Nanobody variants against a DUF1285 domain-containing protein

The target is a DUF1285 domain-containing protein from Gammaproteobacteria, possibly one domain of a longer chain. The site combines helices, strands and loops, and the binder is a 126-residue nanobody (VHH).

Target sequence: MSSLETIERLLKDQAGRPPIEKWQPALSGEIDIQILADGRWVHEGGEIKRHELVKLFASILRCEADGHYYLVTPVEKWRLQVEDLPLLIIDMEVGESTSEGRRIAVKTNVDTWHELGPQHRLSVTESPDSGEPRPAVSLEHGLSARVNRACFYRLVDLAEQHGDRLIVRSAGEQFELGRV

Starting binder: QVQLVESGGGLVQPGGSLRLSCAASGFTFSDYYMNWVRQPPGKGLEWVSGIADYLNLITYADSVEGRFTIIRDNDKKMVYLQMTSLKTEDTAVYYCAKDNFIRKLLNGGSPPFDSEGQGTQVTVSS

Structure prediction before any mutation:
Amino acid sequence: MSSLETIERLLKDQAGRPPIEKWQPALSGEIDIQILADGRWVHEGGEIKRHELVKLFASILRCEADGHYYLVTPVEKWRLQVEDLPLLIIDMEVGESTSEGRRIAVKTNVDTWHELGPQHRLSVTESPDSGEPRPAVSLEHGLSARVNRACFYRLVDLAEQHGDRLIVRSAGEQFELGRV
Amino acid sequence: QVQLVESGGGLVQPGGSLRLSCAASGFTFSDYYMNWVRQPPGKGLEWVSGIADYLNLITYADSVEGRFTIIRDNDKKMVYLQMTSLKTEDTAVYYCAKDNFIRKLLNGGSPPFDSEGQGTQVTVSS
Repeated sequence: MSSLETIERLLKDQAGRPPIEKWQPALSGEIDIQILADGRWVHEGGEIKRHELVKLFASILRCEADGHYYLVTPVEKWRLQVEDLPLLIIDMEVGESTSEGRRIAVKTNVDTWHELGPQHRLSVTESPDSGEPRPAVSLEHGLSARVNRACFYRLVDLAEQHGDRLIVRSAGEQFELGRV
Repeated sequence: QVQLVESGGGLVQPGGSLRLSCAASGFTFSDYYMNWVRQPPGKGLEWVSGIADYLNLITYADSVEGRFTIIRDNDKKMVYLQMTSLKTEDTAVYYCAKDNFIRKLLNGGSPPFDSEGQGTQVTVSS
């Protein structure tokens, strides 16, 4: 399987996600769930260890215009807490061809794949305390994922220097990783 | 008014099969997590199976997995429980139950449920 065929297959496998954008239930309340910066989900002080349950809840998670995070079904909406970002990028795949150029897909800690490009943009800010880069990828439903250090270094390895800027390309878009 | 009406119970021999039906009305059926629960003689309610079509989710209690199949027909507003390889331990009153999804998944299907029907008796005996 070519690297571009791998990218296309990974992206296609996500077609069955629930249509949460169509659901506008009234607020049901707050639920004692916190998503930690390291990706763990904690309910009433105990980690939710069943990965399939975390994946299921992540599939109905959205950030609304008020900046809060909610779990949503057709009939209920529950506010929860998020320490940093709700998701992490933990892996990536790179495909190239002469006709399509480079396409980069990133994998979340809940096993979803997203193509860096016009729909899912990469941005890098700096930690105010350390100056360390804090890369993030925008996702559906107002969500974002923090890029882990290993994936960020792989992106830097793929970057080109344009003046004092490091730029990585994917799906016809350019993303600045930092300055040199 | 929410109504859940179970039917299809009866007396069967061990190893036999039976199909329970639940007719639902009074709510937007496709929006809710639908469940089968049962009450064995002299015991409390125990959860059997649940289905949420909007998430492609079907779940079973360990004691019935591989033997029971939950089926949902949103057009007819029906939930079914197809039971096979029945055991004497499956003897119970079976209830159809409607609930909200999120808390129910966190508590493993534990009672109480939002709404339940009147129940249908299943007796498995020689």

At the site, the target's helices contribute L53, L56, F57 and I60, its strands H43, L71, T73, E76 and W78, and its loops P18, W23, I31, P74 and V75. Numbering is sequential along each chain, with no antibody scheme. Every structure and every change in binding here comes from prediction rather than measurement. Each round mutates the parent, meaning the best design so far, and is judged against it.

Round 1. With I102A+L106H, the design likely ranks far below the parent as a binder. In the parent, I102 sits among target F57, I60, L71, T73, E76 and W78, with a backbone hydrogen bond to E76, while binder L106 rests against target I31, H43 and F57. The variant cannot be placed reliably and is dropped. Lost hydrophobic packing is a plausible cause, though the two effects cannot be separated.

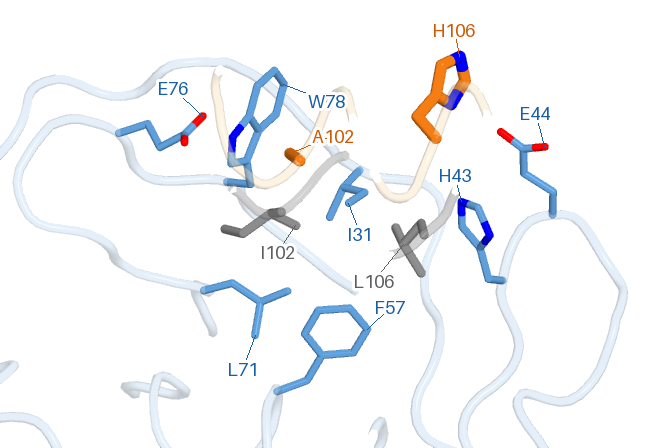
Binder I102A+L106H near target I31, H43, F57, L71 and W78, with old side chains gray, new ones orange and target residues blue. Only one of the repeated predictions is pictured each time, with dashes for its possible hydrogen bonds; the text follows the consensus of the predictions, so the two can differ.

Round 2. For I102G, predicted binding to the target gets much worse. No dependable bound arrangement emerges, and the parent stays. Glycine removes the side chain and frees the backbone, so it probably leaves the hollow between target F57, L71 and W78 empty and may also loosen the binder's loop.

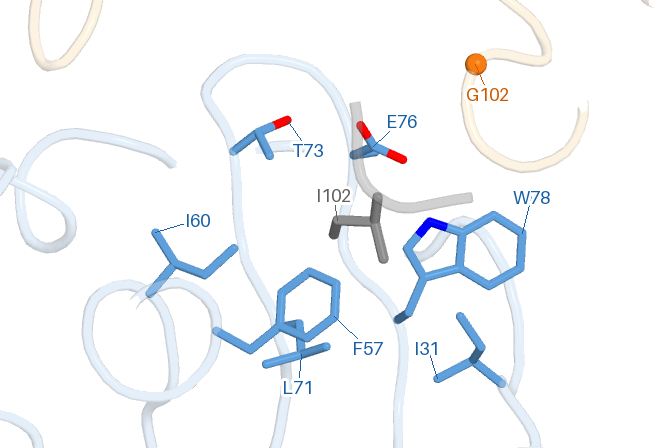
Binder I102G, laid onto the parent's pose, among target F57, I60, L71 and W78.

Round 3. R103V in the binder, compared with the parent, is predicted to produce equivalent binding. Arginine and valine both lie against target W78, which suggests that this contact needs some nonpolar surface at most, and no positive charge. The mutation is not carried forward.

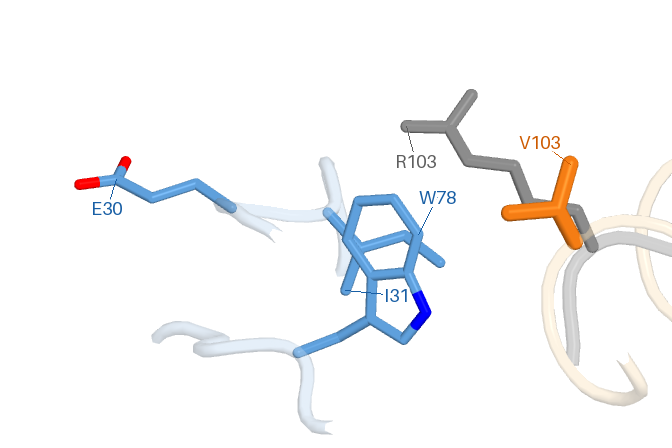
Binder R103V beside target E30, I31 and W78.

Round 4. With Y54G+I102R, modelled binding comes out far weaker than for the parent. Binder Y54 normally lies against target W23, T73 and P74. Glycine deletes that ring, while arginine brings a long, charged chain to the mostly nonpolar surroundings of binder position 102. Either could explain why the variant has no trustworthy placement, and neither is kept.

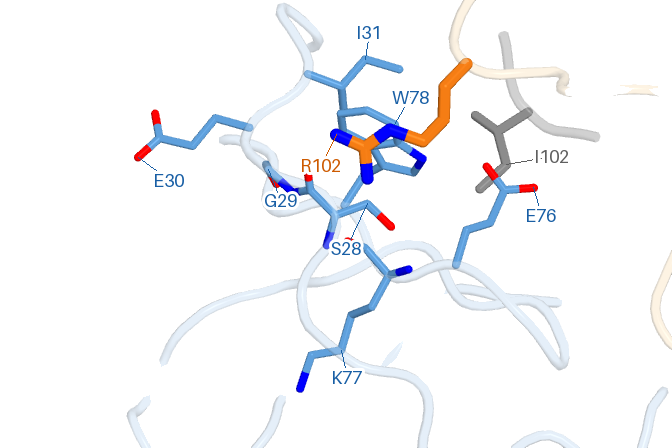
Binder I102R, laid onto the parent's pose, near target E30, I31, E76 and W78.

Round 5. Scoring L57D+F101Y suggests poorer binding to the target. Binder residue 57 only grazes target L56 before and after. Binder Y101 keeps the phenylalanine's contacts with target L56 and T73 and its backbone hydrogen bond to E76. The contacts do not explain the decline, although added polarity near target L56 may be costly. The parent stands.

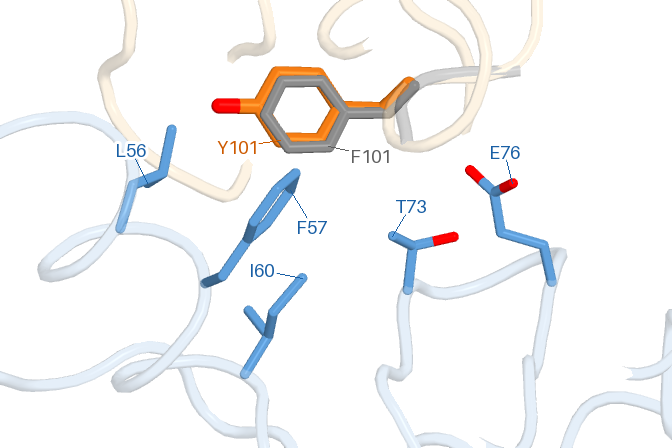
Binder F101Y near target L56, T73 and E76.

Round 6. With D31A+F101P, the design likely ranks alongside the parent as a binder. Binder A31 keeps target P74 but loses V75, and binder P101 keeps target T73 but loses L56 and the hydrogen bond to E76. Elsewhere, binder N56 gains a hydrogen bond to the backbone of target G16, which may offset those losses. Neither mutation is retained.

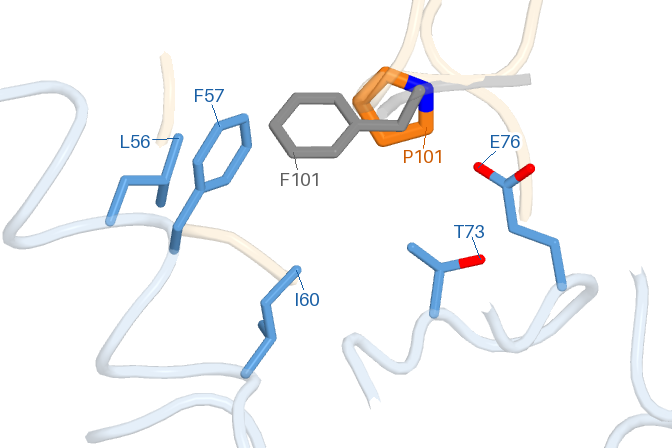
Binder F101P beside target L56, T73 and E76.

Round 7. When it comes to I102Y+R103V, computed binding gets much worse. The model finds no convincing complex, and the pair is discarded. Because R103V alone is neutral, tyrosine is the likely cause: its large, hydroxyl-bearing ring may not fit the space isoleucine occupies.

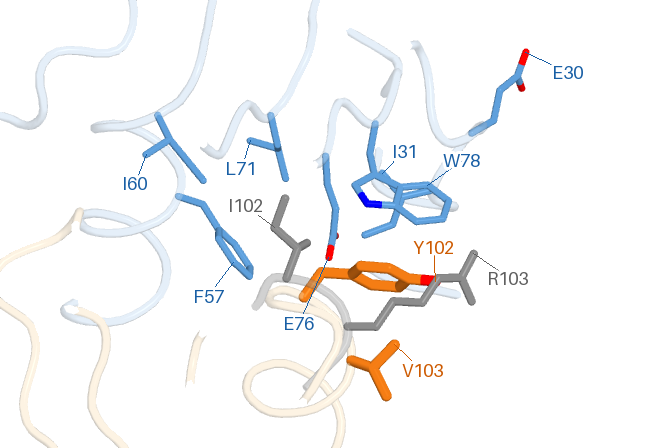
Binder I102Y+R103V near target F57, I60, L71 and W78.

Round 8. Y32E, set against the parent, is expected to produce tighter binding. Both tyrosine and glutamate contact target V75, so the contacts offer no clear reason why trading a ring for a charged side chain helps. This variant becomes the parent.

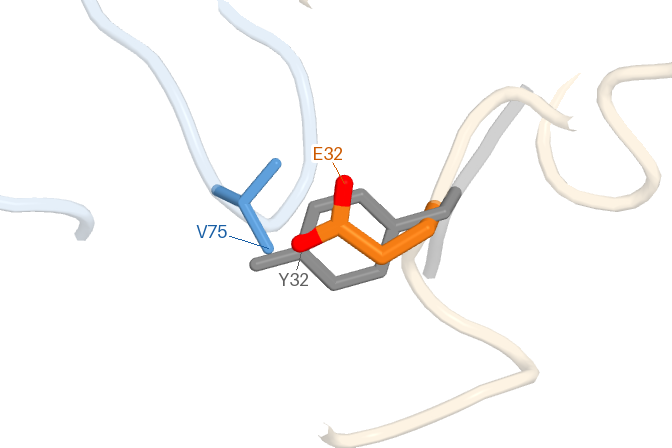
Binder Y32E beside target V75.

Round 9. With I102L, predicted binding comes out about equal to the parent's. Leucine meets the same target residues and makes the backbone hydrogen bond to E76, which I102 lacks in the current parent. Binder L55 gains target L56, while binder F101, L105 and L106 lose target T73, L53 and I33, respectively. The hollow appears to accept another aliphatic side chain of the same size, but I102 stays.

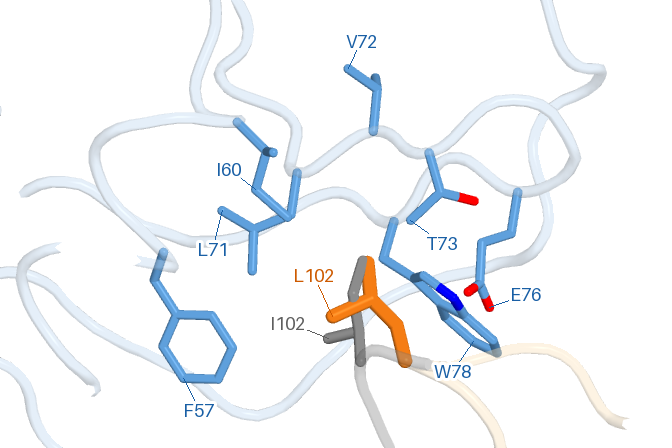
Binder I102L among target F57, I60, L71, T73, E76 and W78.

Round 10. Scoring Y54V+N100R suggests much poorer binding. Binder V54 still reaches target W23 and P74 but not T73, and binder R100 contacts target E76 as asparagine does. Binder L55 gains target W23, and binder I102 regains its hydrogen bond to E76, apparently without compensating. Losing the ring or crowding position 100 could be responsible, and the parent is unchanged.

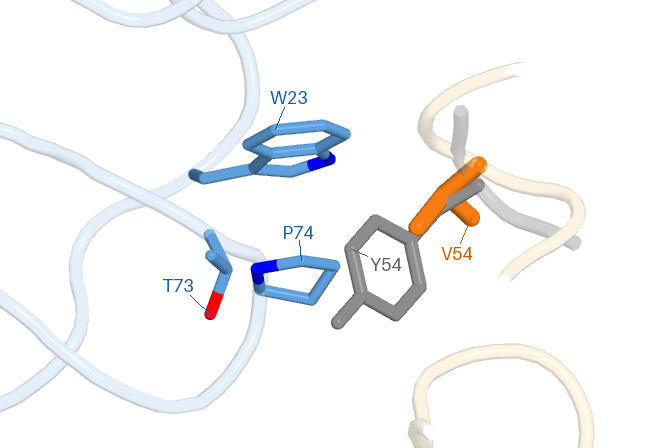
Binder Y54V beside target W23, T73 and P74.

Round 11. With Y54N+L106I, the design likely ranks far below the parent as a binder. The parent's L106 contacts target I31, I33, H43 and F57, but the variant's placement is too uncertain for comparison. A small polar residue probably covers target W23 and P74 poorly, and isoleucine branches closer to the backbone than leucine, which may alter the fit. Both are dropped.

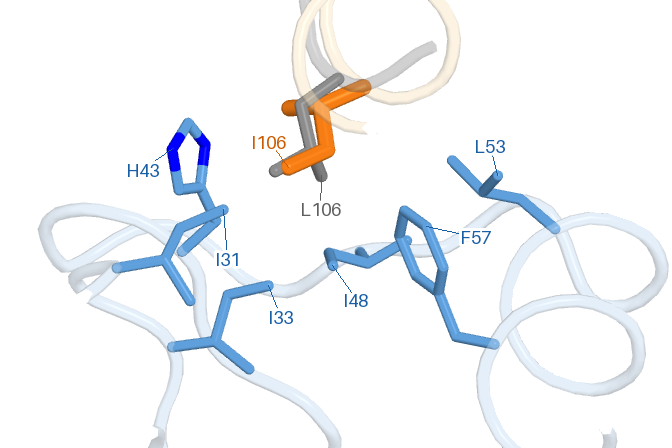
Binder L106I near target I31, I33, H43 and F57.

Round 12. For Y54I+L106Y, modelled binding to the target gets much worse. No reliable complex is predicted, and the parent remains. The pair takes an aromatic ring away from target W23 and P74 and adds one where leucine meets target H43 and F57, so either patch may be mismatched in shape.

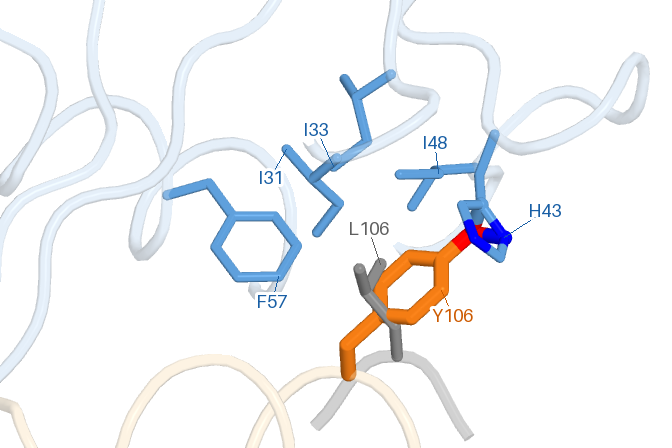
Binder L106Y near target I31, I33, H43, I48 and F57.

Round 13. L55V+L106S, compared with the parent, is predicted to produce far looser binding. Valine shortens the side chain that touches target P18, and serine leaves little nonpolar surface for target I31, I33 and F57. The variant has no credible docked position and is set aside. Binder Y54 and I102 are intact here, which hints that L106 matters too, though L55V may share the blame.

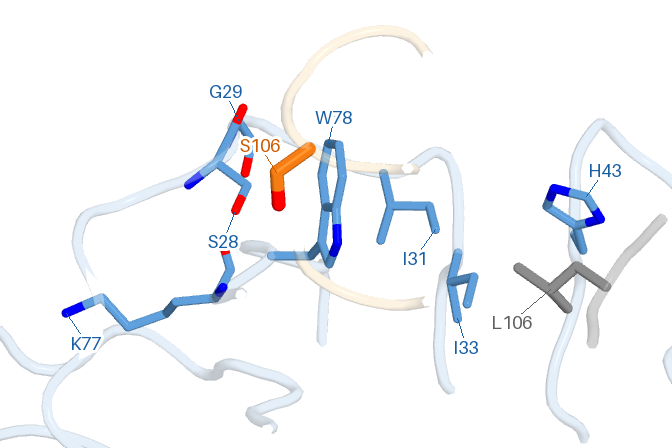
Binder L106S, laid onto the parent's pose, near target I31, I33, H43 and W78.

Round 14. With D31V+Y54L, computed binding comes out far weaker than for the parent. Binder V31 loses target V75 and keeps P74, while binder L54 loses target T73 and keeps W23 and P74. The V75 contact is also lost in round 6 without an overall penalty, so the missing tyrosine is the likelier cause. Neither mutation is kept.

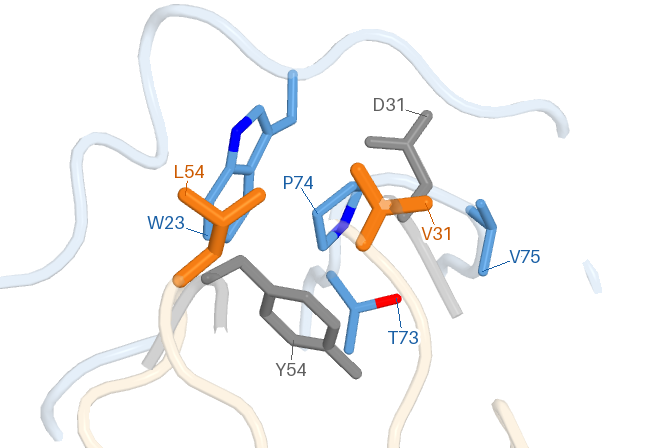
Binder D31V+Y54L beside target W23, T73, P74 and V75.

Round 15. Scoring L55I+F101L suggests better binding to the target. Binder I55 keeps target P18 and adds L56. Binder L101 gives up target L56 but retains T73 and the backbone hydrogen bond to E76, while binder L106 loses target I33. The two new side chains may share this nonpolar surface more comfortably, though neither can be credited alone. Both join E32 in the new parent.

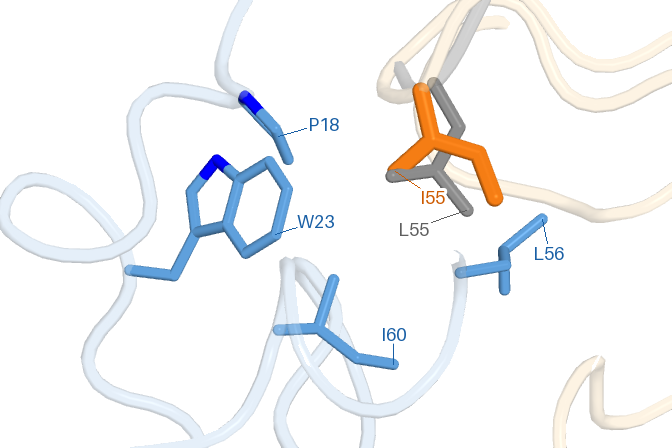
Binder L55I near target P18, W23, L56 and I60.

Round 16. With E32Y+N100G, the design likely ranks above the parent as a binder. The restored Y32 rests on target V75, which the parent's E32 only brushes. Binder G100 gives up most of asparagine's contact with target E76, and binder L105 gains target L56. Since round 8 favors glutamate at 32, glycine may be helping by letting the loop settle, but no variant tests it alone. Both mutations are kept.

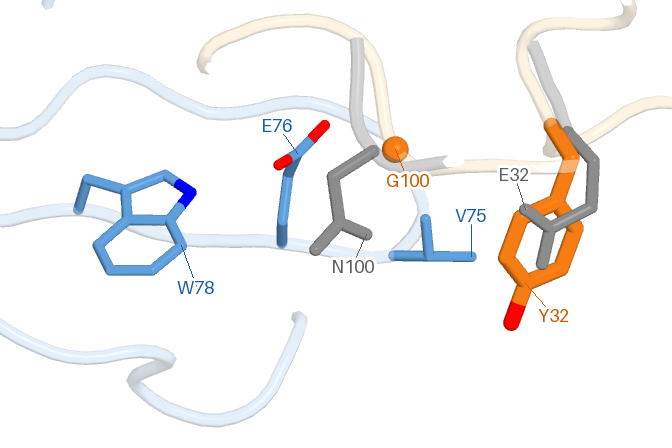
Binder E32Y+N100G near target V75, E76 and W78.

The best design overall is the round 16 variant. It differs from the start by L55I+N100G+F101L and is predicted to bind far better, with a confidently modelled interface.

Final binder: QVQLVESGGGLVQPGGSLRLSCAASGFTFSDYYMNWVRQPPGKGLEWVSGIADYINLITYADSVEGRFTIIRDNDKKMVYLQMTSLKTEDTAVYYCAKDGLIRKLLNGGSPPFDSEGQGTQVTVSS

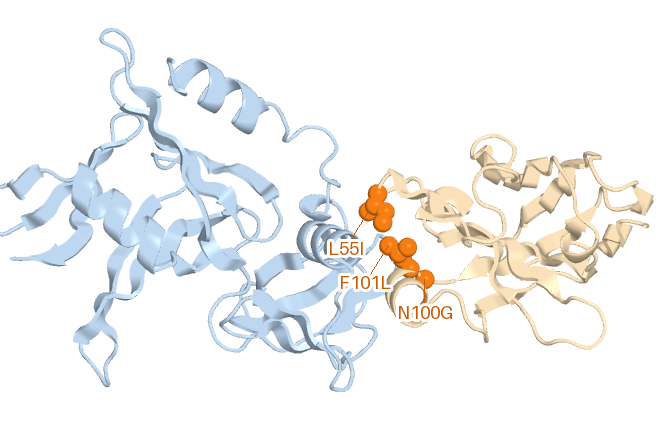
The whole final complex, with the target pale blue, the binder pale orange and the side chains that differ from the start as orange spheres.

The predictions favor a largely hydrophobic interface built around isoleucine or leucine at binder position 102, set among target F57, I60, L71 and W78. They also favor keeping binder Y54 against target W23, T73 and P74, and binder L106 against target I31, H43 and F57, although both positions are tested only in paired mutations. In the best model, the backbones of binder L101 and I102 hydrogen-bond to target E76. Binder L105 covers target L53, L56 and F57 and makes a backbone hydrogen bond to R50.

Around that core, the predictions favor binder I55 together with L101, and probably glycine at 100. Position 103 accepts arginine or valine, and position 32 need not be aromatic. The changes to avoid are tiny, charged or aromatic residues at 102, smaller nonaromatic residues at 54 and, less certainly, replacements for leucine at 106.